# Fitting a nanobody to a BrnT toxin, swap by swap

The target is a bacterial BrnT family toxin: MSFEYDPQKAKTNQQKHGVSFAEAEMVFFDPLAIHDLDPDSTTEERFIAVGMGNMGSLLVVVYTLRGDIIRLISARRATKQERKTYETGI

The starting binder is a nanobody: EVQLVESGGGVVQPGRSLRLSCAASGFTLSDAGVHWVRQAPGKGLEWIGYINTEGIKAYNPSLKSLVTISRDDSTNTLYLQMNSLRAEDTAIYYCAKSFRKERMAIMPAGLAYWGKGTLVTVSS

The site spans the toxin's helical Phe28 and Phe29, a strand surface including Ile34, His35, Phe47 and Leu65, and nearby loops. The nanobody meets it with its third binding loop, CDR3, and part of its framework. Residues are numbered sequentially along each chain, not by an antibody scheme. All structures and binding effects here are computed, and would need experiments to confirm them.

## 1. M107F

In CDR3, Met107 rests against the toxin's Met1, Phe28 and Ile70. Would M107F strengthen the grip? No, it weakens the predicted grip. The variant has no reliably modelled position, but a rigid ring may fit this greasy patch less well than flexible methionine.

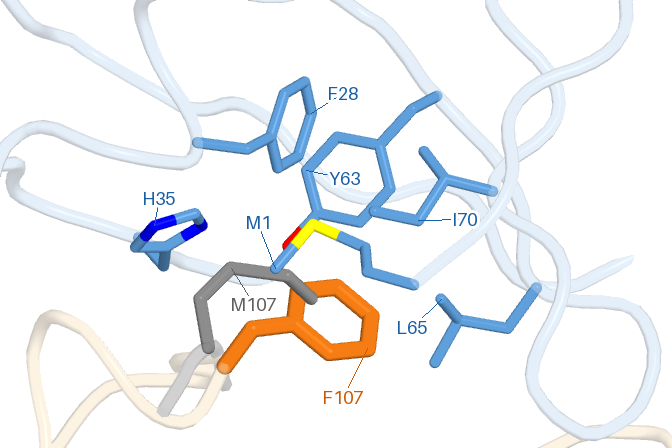
M107F near the toxin's Met1, Phe28 and Ile70, with the old side chain gray, the new one orange and target residues blue. Each close-up shows one of several predicted models, with close polar atoms joined by dashes; the text counts only contacts that most of the models share.

## 2. R100L and M107V

CDR3's Arg100 hydrogen-bonds to the toxin's backbone at Leu32 and Tyr86 and leans on Leu32 and Ile34, while the binder's Met107 occupies its greasy patch. Is there any benefit from R100L with M107V? None: the pair is a large predicted liability. Its contacts are uncertain. Leucine cannot make arginine's side-chain hydrogen bonds and valine lacks methionine's reach, so either could be responsible.

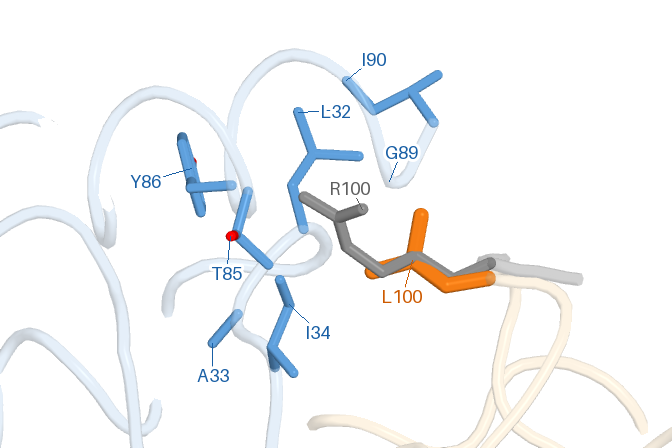
R100L beside the toxin's Leu32, Ile34 and Tyr86.

## 3. I106N

Ile106 in CDR3 lies on the toxin's His35, Phe47, Tyr63 and Leu65. Does the I106N variant hold on as well? No, it is expected to hold far less well. No trustworthy arrangement emerges, though a polar amide probably makes a poor partner for this largely hydrophobic surface.

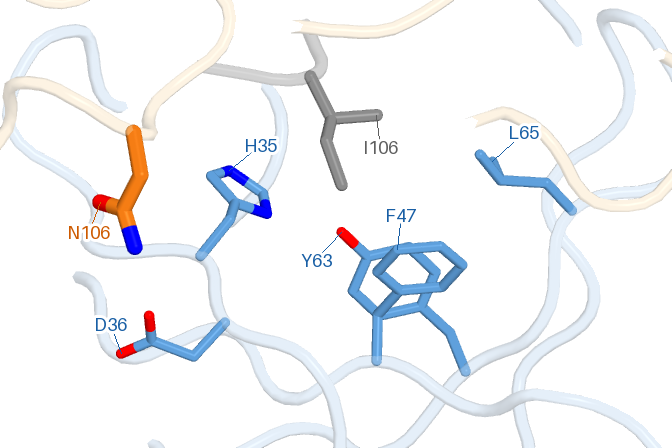
I106N, laid onto the earlier design's pose, with the toxin's His35, Phe47, Tyr63 and Leu65.

## 4. M104E and I106L

CDR3's Met104, like Ile106, touches the toxin's His35 and Phe47. Do M104E and I106L make a weaker binder? Yes, a much weaker one in the prediction, with no dependable placement. Burying a charge near an aromatic ring could be costly, but leucine's different shape may also contribute.

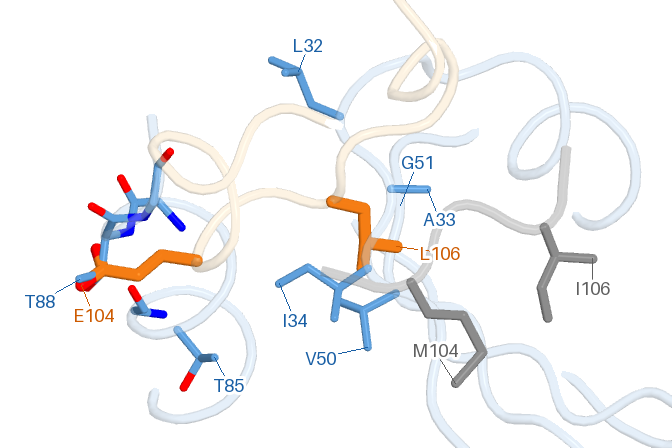
I106L and M104E, laid onto the earlier design's pose, with toxin residues including Leu32, Ile34 and Thr85.

## 5. E102N and L111F

Neither Glu102 nor Leu111, both in CDR3, keeps steady contact with the toxin. Would E102N with L111F strengthen the grip? Yes, predicted binding improves greatly, and this becomes the working design.

Asn102 only grazes the toxin's Ile90, and Phe111 has no lasting contact. The binder's Lys101 now meets that same Ile90, its Met107 gains the toxin's Phe29, and its Ile106 loses the toxin's Phe47 and Tyr63. The loop may settle differently, but neither swap can take the credit alone.

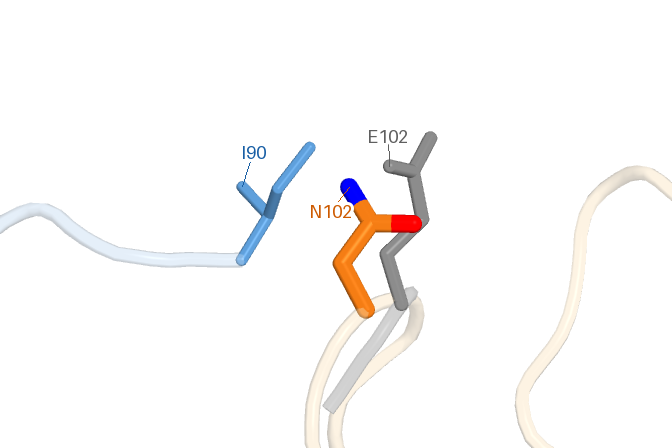
E102N beside the toxin's Ile90.

## 6. I56K

Ile56 in CDR2 has no consistent partner on the toxin. Is there any benefit from I56K? Yes, a predicted benefit, so the working design keeps it.

Lys56 makes no steady contact in this model either. The binder even loses a backbone hydrogen bond from Gly44 to the toxin's Asp68 and a salt bridge from Arg103 to the toxin's Asp36. The contacts don't explain the gain, though attraction to acidic toxin residues might.

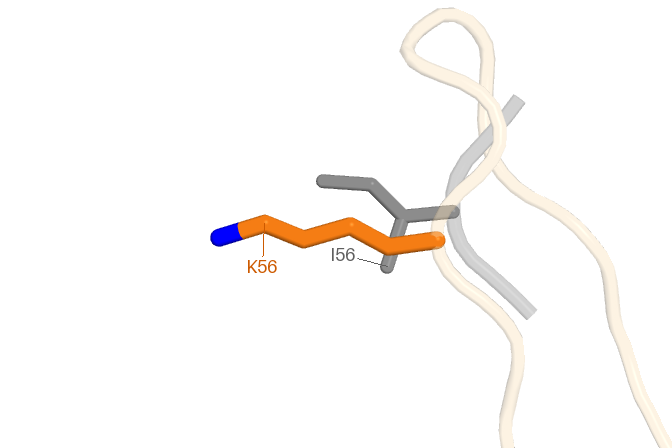
I56K, with no target residue close enough to draw.

## 7. R103S

CDR3's Arg103 leans on the toxin's Ile34. Does the R103S variant hold on as well? Yes, about as well by the computed estimate, and the working design stays unchanged.

Serine still touches the toxin's Ile34 and hydrogen-bonds to its His35 backbone. The binder's backbone also gains bonds from Gly44 and Asn102 to the toxin's Asp68 and Ile90, respectively. These additions may merely offset what arginine supplies.

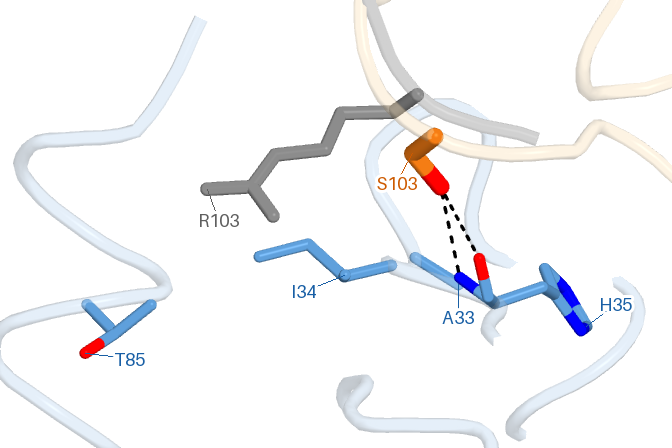
R103S beside the toxin's Ile34 and His35.

## 8. E54K

Glu54 in CDR2 makes no sustained contact with the toxin. Does E54K make a weaker binder? Yes, it is predicted to be weaker. Lys54 finds no partner either, so contacts offer no explanation. Adding positive charge to CDR2 is apparently no general recipe.

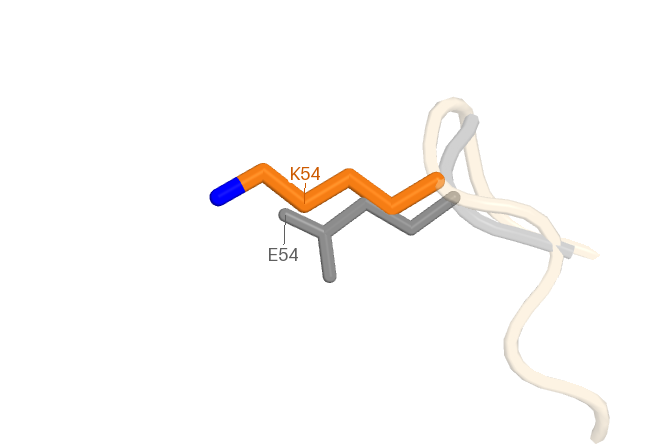
E54K, with no target residue near enough to show.

## 9. R100I

The binder's Arg100 now hydrogen-bonds to the toxin's backbone at Leu32, Tyr86 and Gly89, and rests against Leu32, Ile34 and Ile90. Would R100I strengthen the grip? No, the predicted grip weakens sharply. The variant cannot be placed with confidence, but this lone swap suggests that hydrophobic bulk cannot replace arginine's reach and hydrogen bonds.

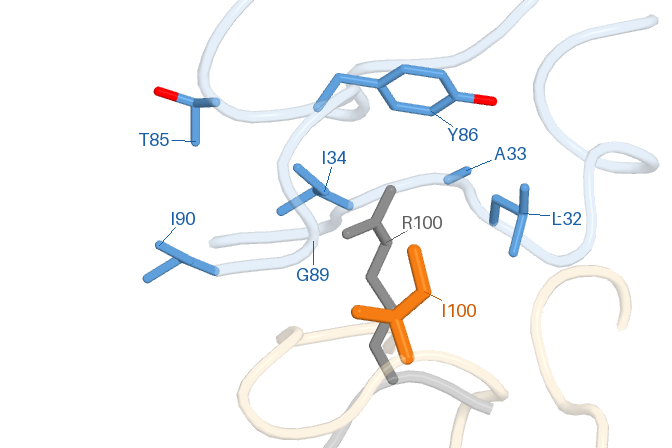
R100I near the toxin's Leu32, Tyr86 and Gly89.

## 10. G33A

Gly33 in CDR1 has no steady contact with the toxin. Is there any benefit from G33A? Yes, modelled binding improves, and the swap joins the working design.

The new alanine gains no contact, and the binder's Arg100 stops touching the toxin's Ile90. The interface doesn't explain the result. Alanine may help by restricting the nanobody's backbone.

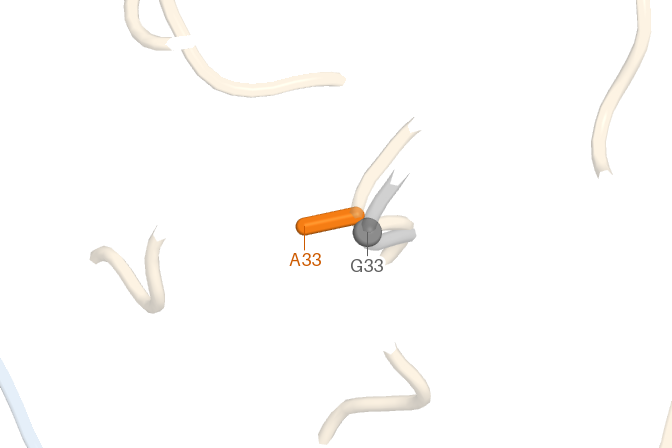
G33A, with no target residue within drawing distance.

## 11. K56R and A109W

In the working design, Lys56 now forms a salt bridge with the toxin's Asp36, and CDR3's Ala109 touches the toxin's Phe29. Does a variant with K56R and A109W hold on as well? No, it is predicted to hold less well.

Trp109 spreads over the toxin's Phe28, Phe29 and Pro31 and hydrogen-bonds to the Phe28 backbone. Arg56, however, loses the salt bridge and just brushes the toxin's Leu37. The binder's Pro61 gains the toxin's Leu65, while its Arg100 and Met107 lose packing against the toxin's Leu32 and Phe29, respectively. The losses may outweigh the gains, though the swaps cannot be judged separately.

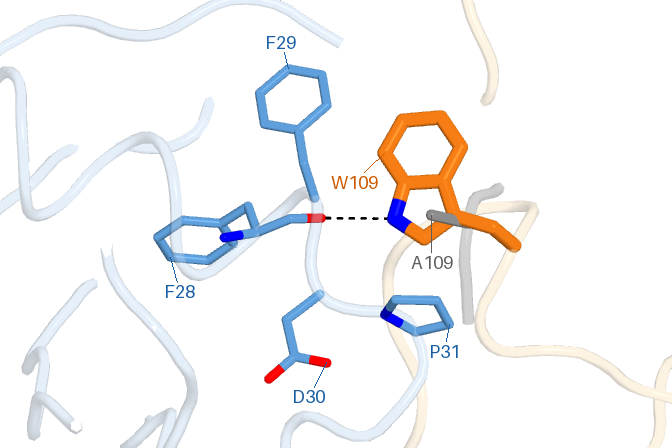
A109W with the toxin's Phe28, Phe29 and Pro31.

## 12. R103G and I106F

The binder's Arg103 touches the toxin's Ile34, and its Ile106 sits on the toxin's His35 and Leu65. Do R103G and I106F make a weaker binder? Yes, far weaker as modelled.

Gly103 loses its contact, while Phe106 adds the toxin's Phe47 and Tyr63. Glycine may loosen the loop, or the ring may strain its fit. Touching more residues need not mean fitting better.

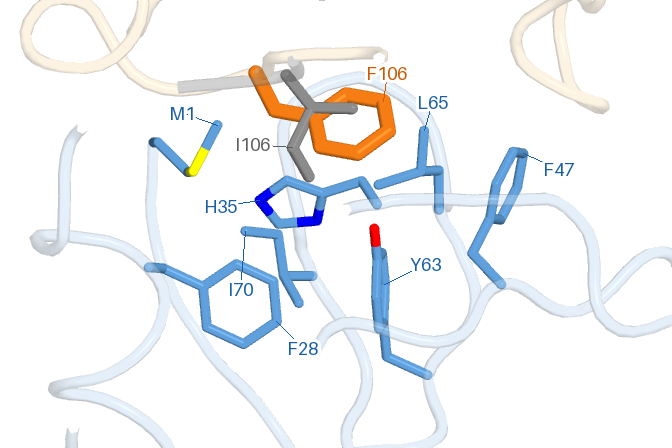
I106F among the toxin's His35, Phe47, Tyr63 and Leu65.

## 13. R103S

The binder's Arg103 still rests on the toxin's Ile34. Would R103S strengthen the grip now that G33A is present? No, predicted binding stays roughly where it was, and arginine remains. Serine again keeps that contact and bonds to the toxin's His35 backbone, suggesting that a long, charged side chain is optional here.

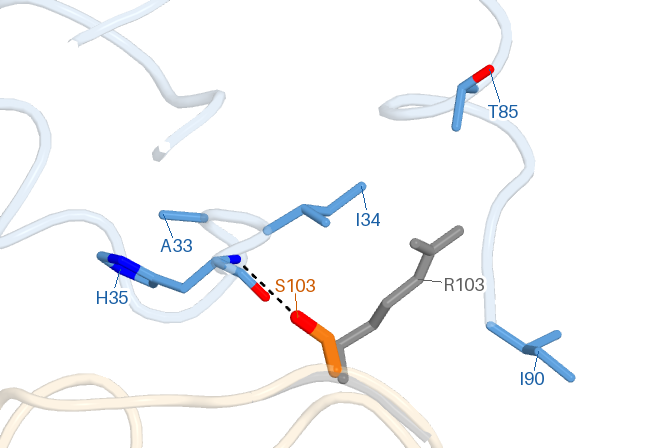
R103S with the toxin's Ile34, His35 and Ile90.

## 14. K56N and M107I

The binder's Lys56 pairs with the toxin's Asp36, and its Met107 nestles among the toxin's Met1, Phe28, Phe29 and Ile70. Is there any benefit from K56N with M107I? None: together they are a major computed liability.

Asn56 loses the salt bridge, and Ile107 keeps only the toxin's Met1 and Phe28. The binder's Ala58 leaves the toxin's Leu37, although its Ile106 regains the toxin's Phe47. Both lost charge pairing and poorer packing could matter.

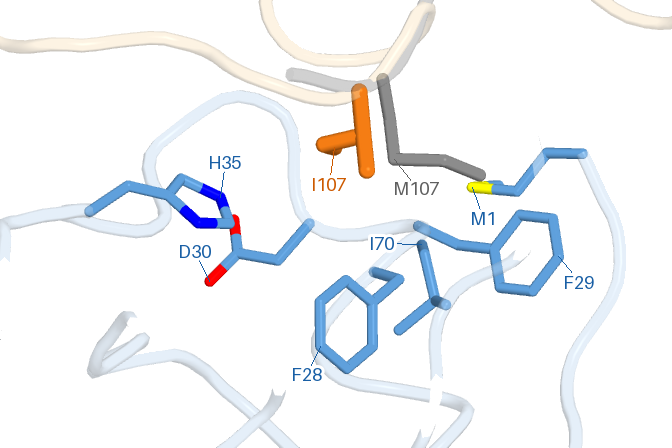
M107I near the toxin's Met1, Phe28, Phe29 and Ile70.

## 15. G110L

CDR3's Gly110 lightly brushes the toxin's Pro31. Does the G110L variant hold on as well? No, its predicted hold is much poorer. Leucine reaches the toxin's Pro31 and His35, so lost contact is not the explanation. The loop may need glycine's small size or backbone freedom.

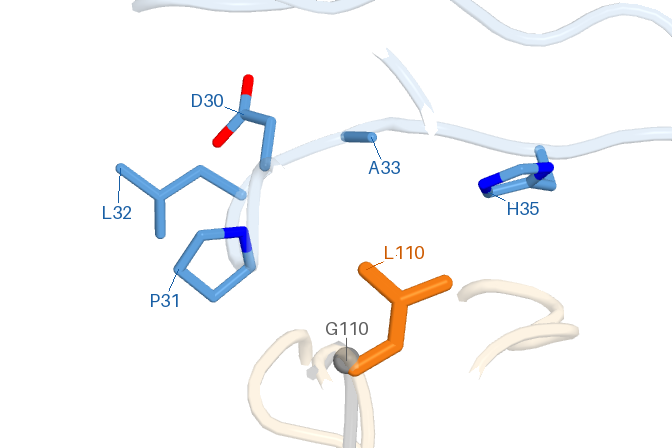
G110L beside the toxin's Pro31 and His35.

## 16. N102D

The binder's Asn102 just skims the toxin's Ile90. Does N102D make a weaker binder? No, expected binding is essentially unchanged, and asparagine stays. Aspartate makes the same glancing contact. Since a negative charge is tolerated here, charge removal alone probably doesn't explain step 5.

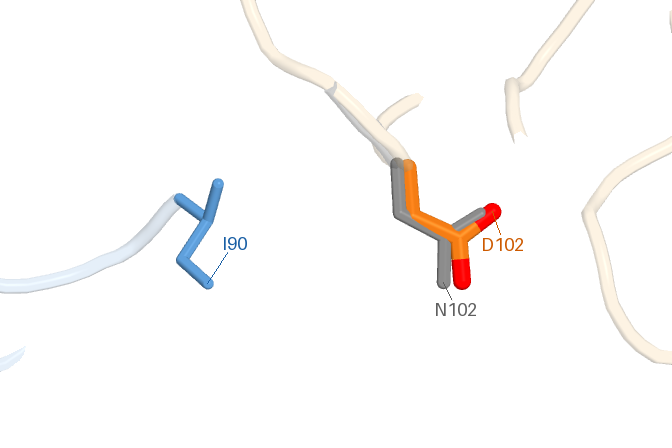
N102D next to the toxin's Ile90.

## 17. R100K and R103M

The binder's Arg100 bonds to the toxin's backbone at Leu32, Tyr86 and Gly89 and lies against Leu32 and Ile34, the latter shared with the binder's Arg103. Would R100K with R103M strengthen the grip? No, the modelled grip is far weaker.

Lys100 keeps the bonds to the toxin's Leu32 and Tyr86, but merely touches Gly89 and loses Ile34. Met103 retains its contact, while the binder's Lys101 leaves the toxin's Ile90. Lysine may be unable to copy arginine's forked hydrogen bonding, though methionine could share the blame.

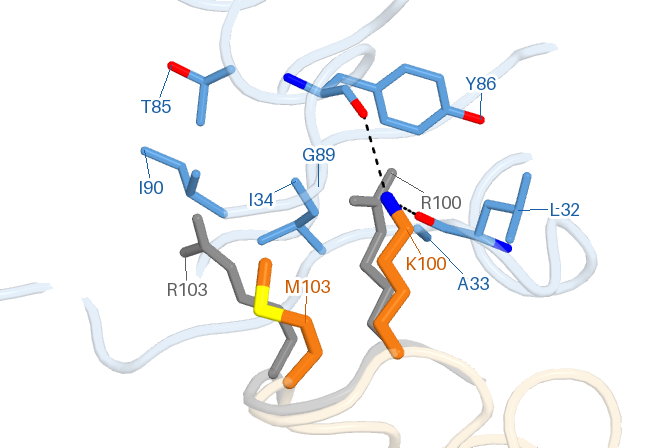
R100K and R103M with the toxin's Leu32, Ile34, Tyr86 and Gly89.

## What this toxin wants from a binder

The best design carries G33A, I56K, E102N and L111F. It has a confidently modelled interface and is predicted to bind far better than the start.

Its sequence is: EVQLVESGGGVVQPGRSLRLSCAASGFTLSDAAVHWVRQAPGKGLEWIGYINTEGKKAYNPSLKSLVTISRDDSTNTLYLQMNSLRAEDTAIYYCAKSFRKNRMAIMPAGFAYWGKGTLVTVSS

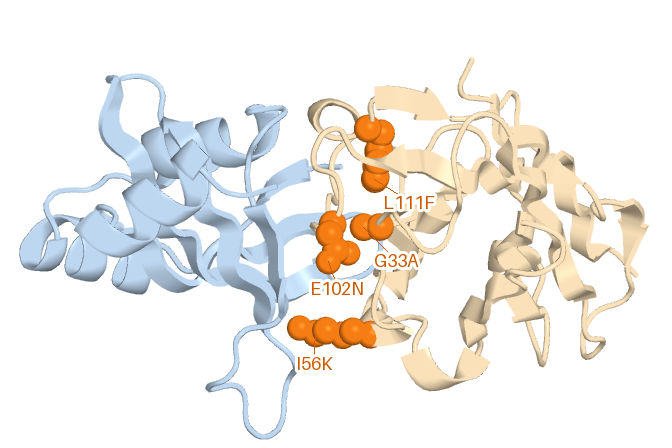
The final complex, with the target pale blue, the binder pale orange and side chains that differ from the start as orange spheres.

The predictions favor a CDR3 with arginine at 100, reaching the toxin's backbone, and well-fitted hydrophobic side chains: Ile106 on the toxin's strands, Met107 beside its Phe28 and Phe29, and, less directly tested, Met104 against its His35 and Phe47. In CDR2 they favor lysine at 56, which ends up paired with the toxin's Asp36. Framework residues, including Trp47, Asn60, Ser62 and Lys64, complete the interface but go untested.

The predictions also favor binder changes with little direct contact: alanine at 33, and Asn102 together with Phe111. Position 102 tolerates aspartate, and 103 tolerates serine. They argue against a hydrophobic replacement at 100, asparagine at 106, phenylalanine at 107, leucine's bulk at 110 and lysine at 54.